# Substitutions in an antibody Fv modelled against PurS

The target is PurS, a subunit of the purine biosynthesis enzyme phosphoribosylformylglycinamidine synthase, from a bacterium of the candidate phyla. Its site spans a lysine-rich helix and neighbouring strands bearing tyrosines and glutamates.

Target sequence: MFKVKIYISLKEGVADPQGITIKNALDSLGYSGVERVRYGKYLQVYLKNSDKKKLQKKIDDMCKKILVNPVIESYEYEIEEVK

Starting Fv: VH: EVQLQQSGPELVKPGASVKMSCKASGYLFIHAHIHWVKQKPGQGLEWIGYIIIRSGKLKYNEKFKGKATLTSDKSSSTAYMELSSLTSEDSAVYYCARLNPESYWGQGTLVTVSA VL: DIVMTQSPATLSVTPGDRVSLSCRASQSIDELLHWYRQKSHESPRLLIKYASELMSGIPSRFSGSGSGSDFTLSINSVEPEDVGVYYCQNNLLFVATFGSGTKLEIK

Predicted starting complex, target first:
Amino acid sequence: MFKVKIYISLKEGVADPQGITIKNALDSLGYSGVERVRYGKYLQVYLKNSDKKKLQKKIDDMCKKILVNPVIESYEYEIEEVK
Amino acid sequence: EVQLQQSGPELVKPGASVKMSCKASGYLFIHAHIHWVKQKPGQGLEWIGYIIIRSGKLKYNEKFKGKATLTSDKSSSTAYMELSSLTSEDSAVYYCARLNPESYWGQGTLVTVSA
Amino acid sequence: DIVMTQSPATLSVTPGDRVSLSCRASQSIDELLHWYRQKSHESPRLLIKYASELMSGIPSRFSGSGSGSDFTLSINSVEPEDVGVYYCQNNLLFVATFGSGTKLEIK
Repeated sequence: MFKVKIYISLKEGVADPQGITIKNALDSLGYSGVERVRYGKYLQVYLKNSDKKKLQKKIDDMCKKILVNPVIESYEYEIEEVK
Repeated sequence: EVQLQQSGPELVKPGASVKMSCKASGYLFIHAHIHWVKQKPGQGLEWIGYIIIRSGKLKYNEKFKGKATLTSDKSSSTAYMELSSLTSEDSAVYYCARLNPESYWGQGTLVTVSA
Repeated sequence: DIVMTQSPATLSVTPGDRVSLSCRASQSIDELLHWYRQKSHESPRLLIKYASELMSGIPSRFSGSGSGSDFTLSINSVEPEDVGVYYCQNNLLFVATFGSGTKLEIK
């Protein structure tokens, strides 16, 4: 079985309303020194697969088609074999 | 938007070692496979290996085991490569790059080994 | 260790020619093969991903085919701006082994 760790964040220069809202809330609660908050996603996808070499393309396809909005987001992933 | 900034050129003597850096300035690059690639003047691209900055997970091209040592510092988002026992064959431009899923290349570090 | 063999080493053509560049892997790498072009004094640029997926911004005259161990990059009508060195790259299990390159030049 494989565990795929997928890290997703907004591209630089893309507006981040969730990050801005979180920063404003932190400021309102008195946390000084918060310069910026960037909001992102972290997914763990567990796959049964007998062929690790086919997994790279499969994960890239899943990211492009549904997991990631490629217009506004960037992603990185790692593949880990697990029991 | 995303940049890999490499350290400056190095002029070194045979038998010495040199350590170069590759600073990642993209939010996700600490999770990326950061590759190192050698290119001698007028010659092709040779893959040296990769490292993931945050985890330190790495893999070498067998040709470069014993020649290159890859390390990282996650607090500075920096990957390092050290070349040992330098000879004239090590004179090249060395790139760091993220090659998958998207391609981003550093500007290259020129290493000149001169007696 | 997978060796990537490219042929020909140099290809001299006239604008408008159809050309094919060959890349062979010493073992099956399925579709985990990428194509790059490097122009003089520039970093390599990714053209084709996974043997046949054309990258955004790359002209449609470029195409890729193959699977397993034999791969081809085709340019159906060469333009002067296509001059450069073309590298195939094995990406099996995040390896990044390059072929020796094919230099494309205008006669």

All structures and binding effects described here are computed, not measured. Numbering runs sequentially along each chain. Antibody residues are labelled heavy or light, and unlabelled residues belong to the target. Each design is made from and compared with the template, the best design so far, which changes only where stated.

## 1. Heavy p.His31Lys and light p.Tyr50Gln

Heavy His31 in CDR-H1 rests against Tyr7, and light Tyr50 in CDR-L2 against Lys57 and Asp60. Predicted affinity is severely compromised. No reliable pose emerges; losing a packing ring from each chain may be responsible.

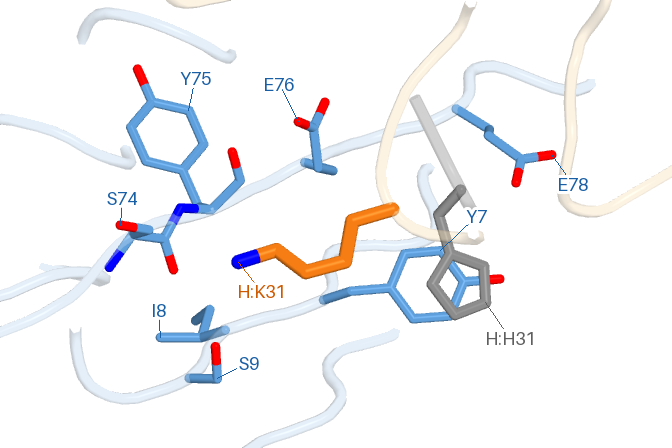
Heavy p.His31Lys, laid onto the template's pose near Tyr7 and Glu76, with the old side chain gray, the new one orange and target residues blue. Throughout, dashed lines are the polar contacts of just the one model drawn; a bond that most other predictions lack is treated as absent in the text.

## 2. Heavy p.His31Tyr/p.Arg54Ser

Heavy His31 packs against Tyr7, while heavy Arg54 in CDR-H2 has no lasting contact. The modelled complex appears about as stable as the template's. Heavy Tyr31 keeps the Tyr7 contact and heavy Ser54 grazes Glu78, suggesting that either ring serves in this pose.

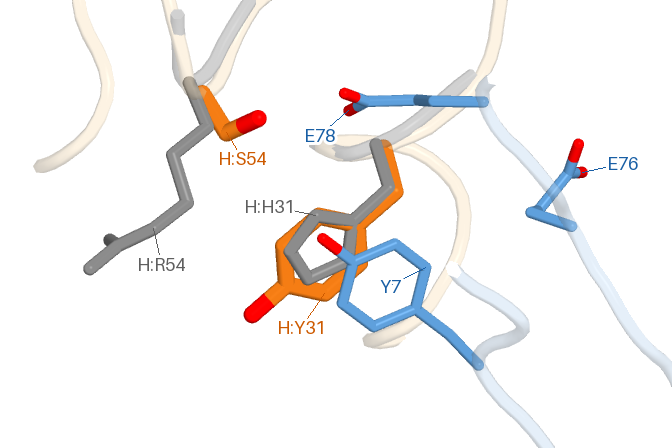
Heavy p.His31Tyr/p.Arg54Ser with Tyr7, Glu76 and Glu78.

## 3. Heavy p.Ile52Lys and light p.Asp30Trp/p.Leu92Tyr

Heavy Ile52 contacts Glu78. Light Asp30 and Leu92 both contact Lys53, the aspartate also lying near the like-charged Asp51. The computed outcome is strongly negative for binding. Without a dependable pose the cause is unclear, though two new aromatic groups could crowd the helix.

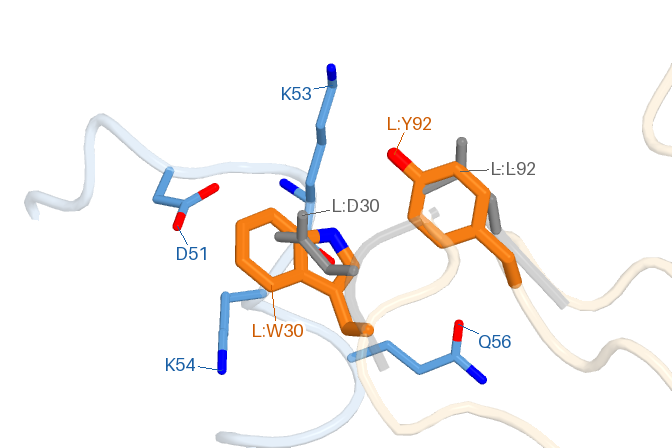
Light p.Asp30Trp/p.Leu92Tyr with Asp51, Lys53, Lys54 and Gln56.

## 4. Light p.Asn91Ser/p.Leu93Asp

Both CDR-L3 residues hydrogen-bond to Gln56 through their backbones, and light Leu93 also packs against Lys52. The binder is predicted to gain affinity, and this design becomes the template.

Light Ser91 adds a side-chain hydrogen bond to Gln56, while light Asp93 only brushes Lys52 and Gln56. Light Asp30 gains a salt bridge with Lys54, although light Phe94 loses its backbone bond to Gln56. The added bond and an acid near the lysines may both help.

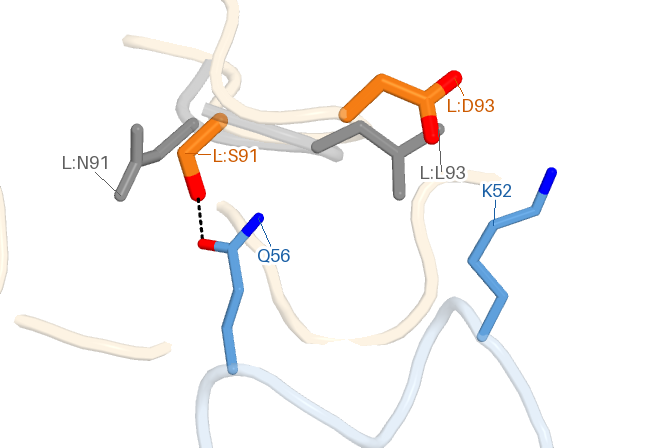
Light p.Asn91Ser/p.Leu93Asp with Lys52 and Gln56.

## 5. Heavy p.His33Pro/p.Asn100Thr and light p.Asp93Leu

Heavy His33 grazes Tyr77, heavy Asn100 in CDR-H3 hydrogen-bonds to it, and light Asp93 skims Lys52 and Gln56. The target is expected to be bound far worse than by the template. No credible pose results. Light Leu93 is tolerated in the starting design, so a proline-distorted CDR-H1 or a lost asparagine bond seems likelier to blame.

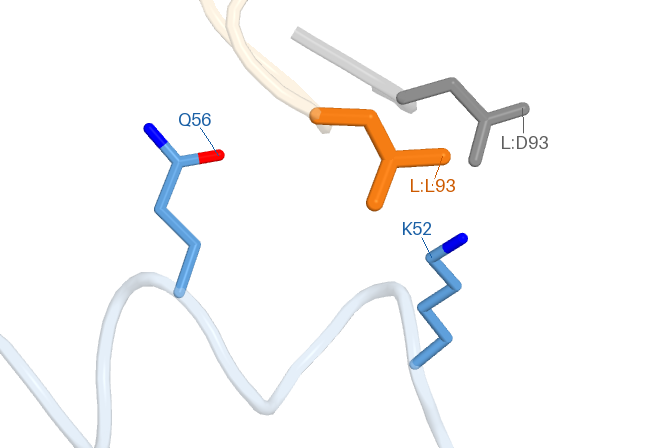
Light p.Asp93Leu with Lys52 and Gln56.

## 6. Heavy p.Ile52Phe and light p.Phe94Lys

Heavy Ile52 lies against Glu78, and light Phe94 against Gln56, Tyr77 and Ile79. Predicted affinity falls sharply. The model finds no trustworthy pose, perhaps because lysine puts a charge on a largely hydrophobic patch, or because phenylalanine is too bulky at heavy 52.

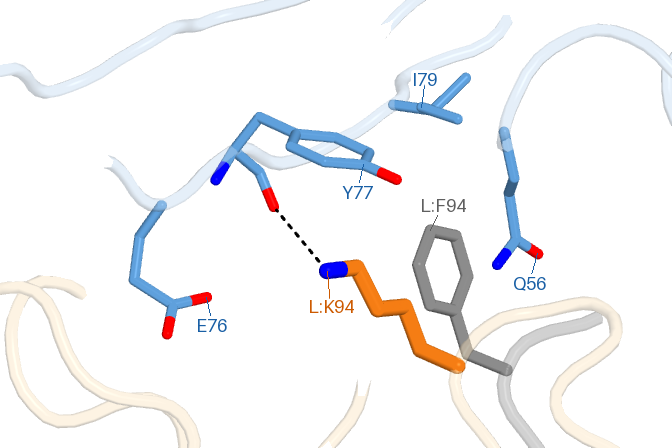
Light p.Phe94Lys with Gln56, Tyr77 and Ile79.

## 7. Heavy p.Leu28Phe/p.Ala32Glu

Heavy Leu28 covers Tyr7, Ile8, Ser9, Ser74 and Tyr75, and heavy Ala32 touches Glu76. The modelled complex appears less stable than the template's. Heavy Phe28 retains only Ser9. Heavy Glu32 bonds to the Tyr77 backbone but sits against Glu76, where repulsion may offset that gain.

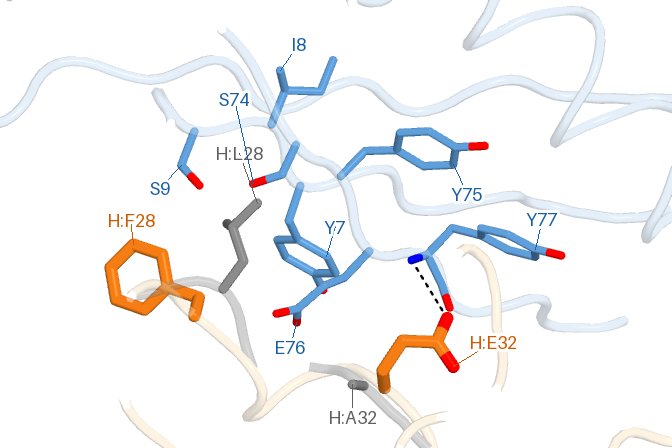
Heavy p.Leu28Phe/p.Ala32Glu with Tyr7, Ser9, Glu76 and Tyr77.

## 8. Heavy p.Leu28Lys/p.Arg98Ile and light p.Ser28Gly

Heavy Leu28 spans the same strand residues, and heavy Arg98 binds the Tyr75 backbone and forms a salt bridge with Glu76. The backbone of light Ser28 bonds to Lys53. The computed outcome is positive for binding, making this design the template.

The pose shifts. Heavy Lys28 lies near the like-charged Arg38, heavy Ile98 has no persistent contact, and light Gly28 keeps the backbone bond. Heavy His31 now packs against Ile8 and Ser9 and hydrogen-bonds to Ser9. The benefit probably comes from this reseating, which cannot be assigned to one substitution.

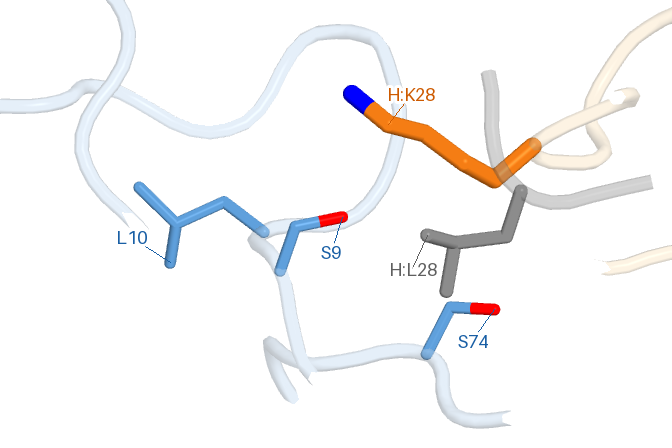
Heavy p.Leu28Lys with Ser9, Leu10 and Ser74, the old binder laid onto the new pose.

## 9. Heavy p.Lys28Leu/p.His31Phe/p.His33Arg

Heavy Lys28 is near Arg38. Heavy His31 packs across both strands and hydrogen-bonds to Ser9 and Ser74, while heavy His33 bonds to Glu76. A loss in affinity relative to the template is predicted. Heavy Leu28 touches Ser74 and heavy Phe31 packs broadly, but heavy Arg33 finds no steady partner. Packing apparently fails to replace the histidines' hydrogen bonds.

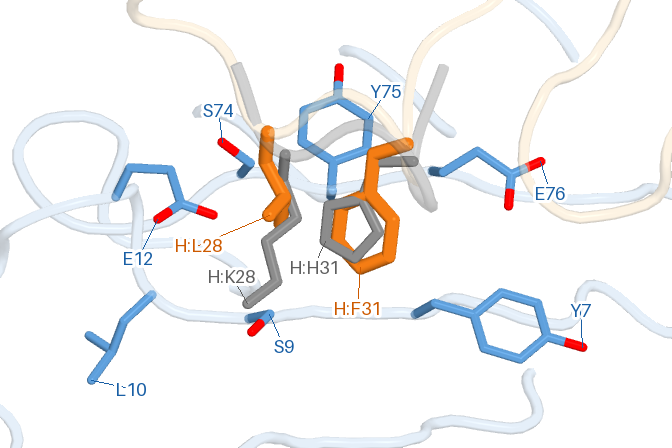
Heavy p.Lys28Leu/p.His31Phe with Tyr7, Ser9, Ser74 and Glu76.

## 10. Heavy p.Tyr27Asp and light p.Asp30Ser

Heavy Tyr27 grazes Glu12, Ser74 and Tyr75. Light Asp30, near Asp51, contacts Lys53 and pairs with Lys54. The target is expected to be bound much worse than by the template. Heavy Asp27 makes no lasting contact, light Ser30 keeps only Lys53, and heavy His31 leaves Ile8 and Ser9. The lost salt bridge and the altered CDR-H1 contacts could both contribute.

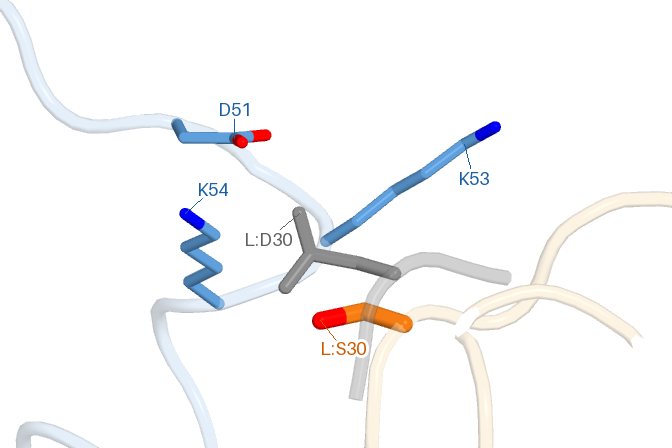
Light p.Asp30Ser with Asp51, Lys53 and Lys54.

## 11. Heavy p.His31Phe/p.Arg54Ser/p.Asn100His

Heavy His31 bonds to Ser9 and Ser74, heavy Arg54 now packs against Tyr7 and pairs with Glu76, and heavy Asn100 bonds to Asp60. Predicted affinity is greatly reduced. In a shifted pose, heavy Phe31 lies against Tyr7, Glu76 and Glu78, heavy Ser54 skims Glu78, and heavy His100 packs against Gln56, Asp60 and Tyr77. Losing all three side chains' polar bonds is the likely cost.

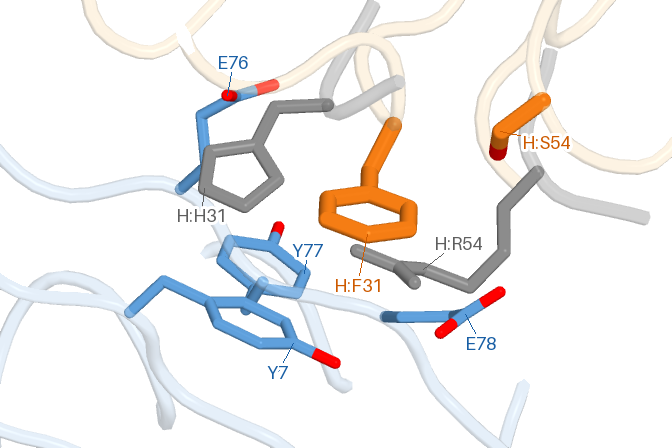
Heavy p.His31Phe/p.Arg54Ser with Tyr7, Glu76 and Glu78, the old binder laid onto the new pose.

## 12. Heavy p.Arg54Ser/p.Asn100Ser and light p.Gly28Ser

Heavy Arg54 engages Tyr7 and Glu76, heavy Asn100 bonds to Asp60, and light Gly28 to Lys53. The modelled complex appears far less stable than the template's. The pose moves: heavy Ser54 bonds to Glu78, heavy Ser100 to Gln56, and light Ser28 has no steady contact. Heavy His31 leaves Ile8 and Ser9. Heavy Arg54, apparently dispensable in design 2, may matter once it pairs with Glu76.

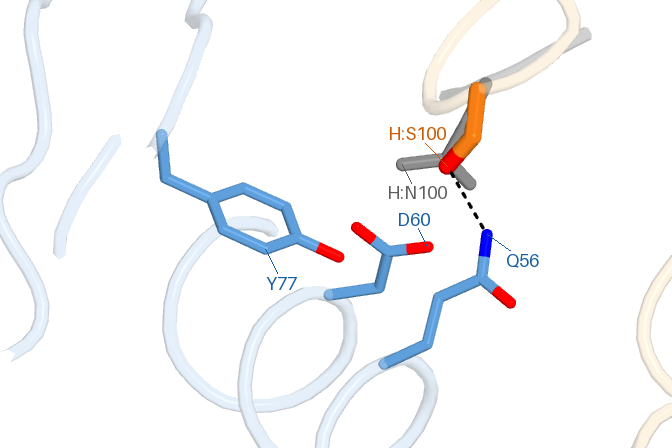
Heavy p.Asn100Ser with Gln56, Asp60 and Tyr77.

## 13. Light p.Leu92Phe/p.Phe94Tyr

Light Leu92 contacts Lys53, and light Phe94 contacts Gln56, Tyr77 and Ile79. The computed outcome favors binding, and this design becomes the template.

Light Phe92 spans Lys53 and Lys54. Light Tyr94 keeps the earlier packing, adds Lys52 and Lys53, and hydrogen-bonds to the Lys52 backbone. Aromatic faces suit the long aliphatic stems of lysines, and the hydroxyl plausibly adds an anchor. Light Tyr92 in design 3 comes with other changes, so it does not rule out a ring there.

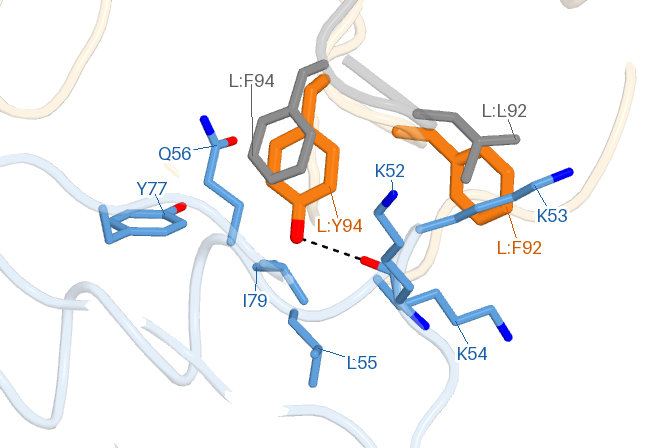
Light p.Leu92Phe/p.Phe94Tyr with Lys52, Lys53, Lys54, Tyr77 and Ile79.

## 14. Heavy p.Arg54Tyr and light p.Lys49Tyr

Heavy Arg54 contacts Tyr7 and Glu76, while the framework residue light Lys49 just reaches Asp60. A large loss in affinity is predicted. No reliable pose remains, possibly because both substitutions remove positive charge facing target acids.

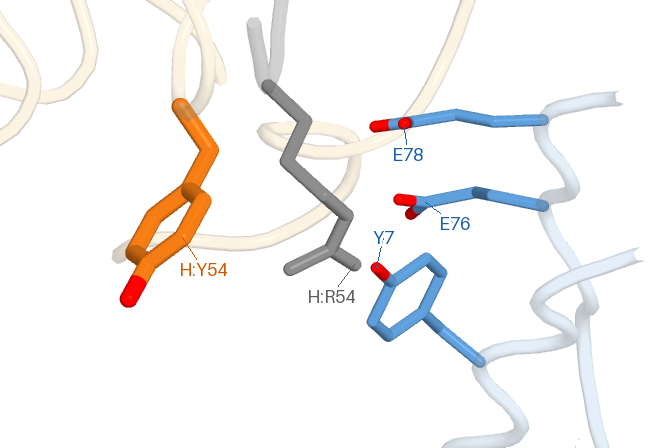
Heavy p.Arg54Tyr with Tyr7, Glu76 and Glu78.

## 15. Heavy p.Lys28Pro/p.Ser55Leu and light p.Glu31Ala

Heavy Lys28 rests on Ser9, heavy Ser55 hydrogen-bonds to Glu78, and light Glu31 contacts Lys57. The target is expected to be bound far worse than by the template. The pose is unresolved, though proline may strain CDR-H1 while the other substitutions remove polar partners for charged residues.

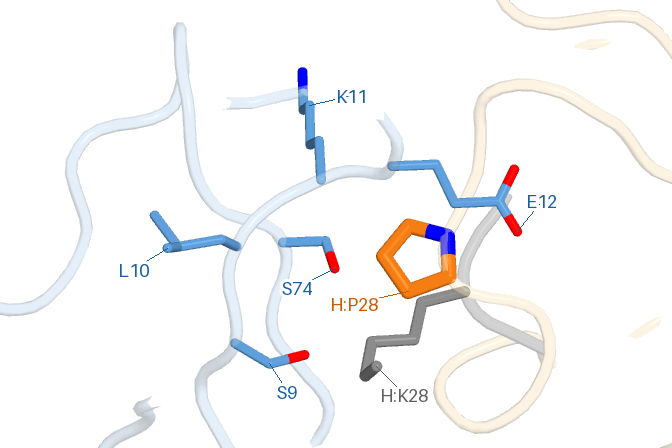
Heavy p.Lys28Pro with Ser9, Leu10, Glu12 and Ser74.

## 16. Heavy p.Asn100Met and light p.Tyr94Pro

Heavy Asn100 contacts Gln56 and bonds to Asp60, while light Tyr94 bridges the helix to Tyr77 and Ile79. Predicted affinity is severely compromised. Neither replacement holds a steady contact, and light Tyr50 loses its bond to Asp60, suggesting that the centre of the interface loosens.

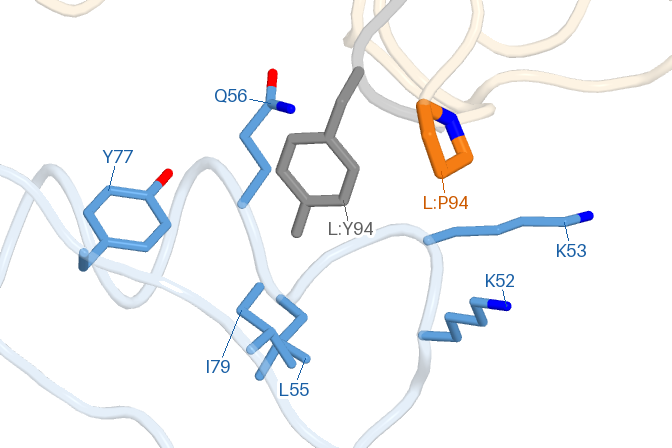
Light p.Tyr94Pro with Lys52, Gln56, Tyr77 and Ile79.

## What the predictions favor

Design 13 is the best overall, with a confidently modelled interface and far better predicted binding than the start. It carries heavy p.Leu28Lys/p.Arg98Ile and light p.Ser28Gly/p.Asn91Ser/p.Leu92Phe/p.Leu93Asp/p.Phe94Tyr.

Final Fv: VH: EVQLQQSGPELVKPGASVKMSCKASGYKFIHAHIHWVKQKPGQGLEWIGYIIIRSGKLKYNEKFKGKATLTSDKSSSTAYMELSSLTSEDSAVYYCAILNPESYWGQGTLVTVSA VL: DIVMTQSPATLSVTPGDRVSLSCRASQGIDELLHWYRQKSHESPRLLIKYASELMSGIPSRFSGSGSGSDFTLSINSVEPEDVGVYYCQNSFDYVATFGSGTKLEIK

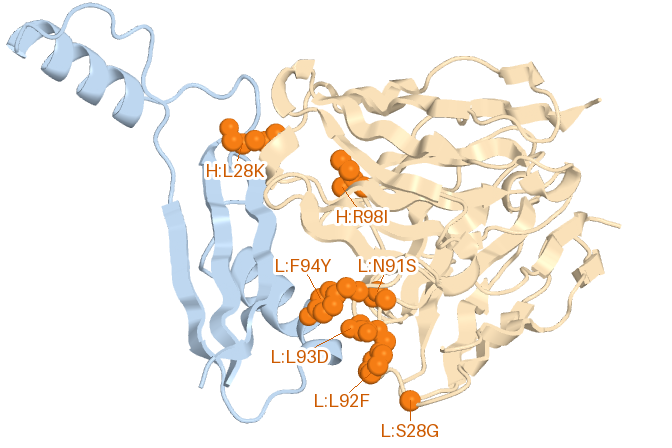
The final complex, with the target pale blue, the binder pale orange and side chains that differ from the start as orange spheres.

Because every design combines substitutions, individual preferences are inferences. Along the helix, the predictions favor aromatic packing edged with acids: light Phe92 on Lys53 and Lys54, light Tyr94 between Lys52, Tyr77 and Ile79, and light Asp30 and Glu53 paired with Lys54 and Lys57. Gln56 and Asp60 take hydrogen bonds from light Ser91, light Tyr50 and heavy Asn100.

On the strands, they favor hydrogen-bond donors and positive charge: heavy His31 at Ser74, heavy His33 and Arg54 at Glu76, and heavy Ser55 and Lys57 at Glu78, with heavy Ile52 packed alongside. They argue against trading these polar groups for hydrophobic bulk, placing an acid beside Glu76, removing the ring at light 94, or introducing proline at the contacting loop positions tested.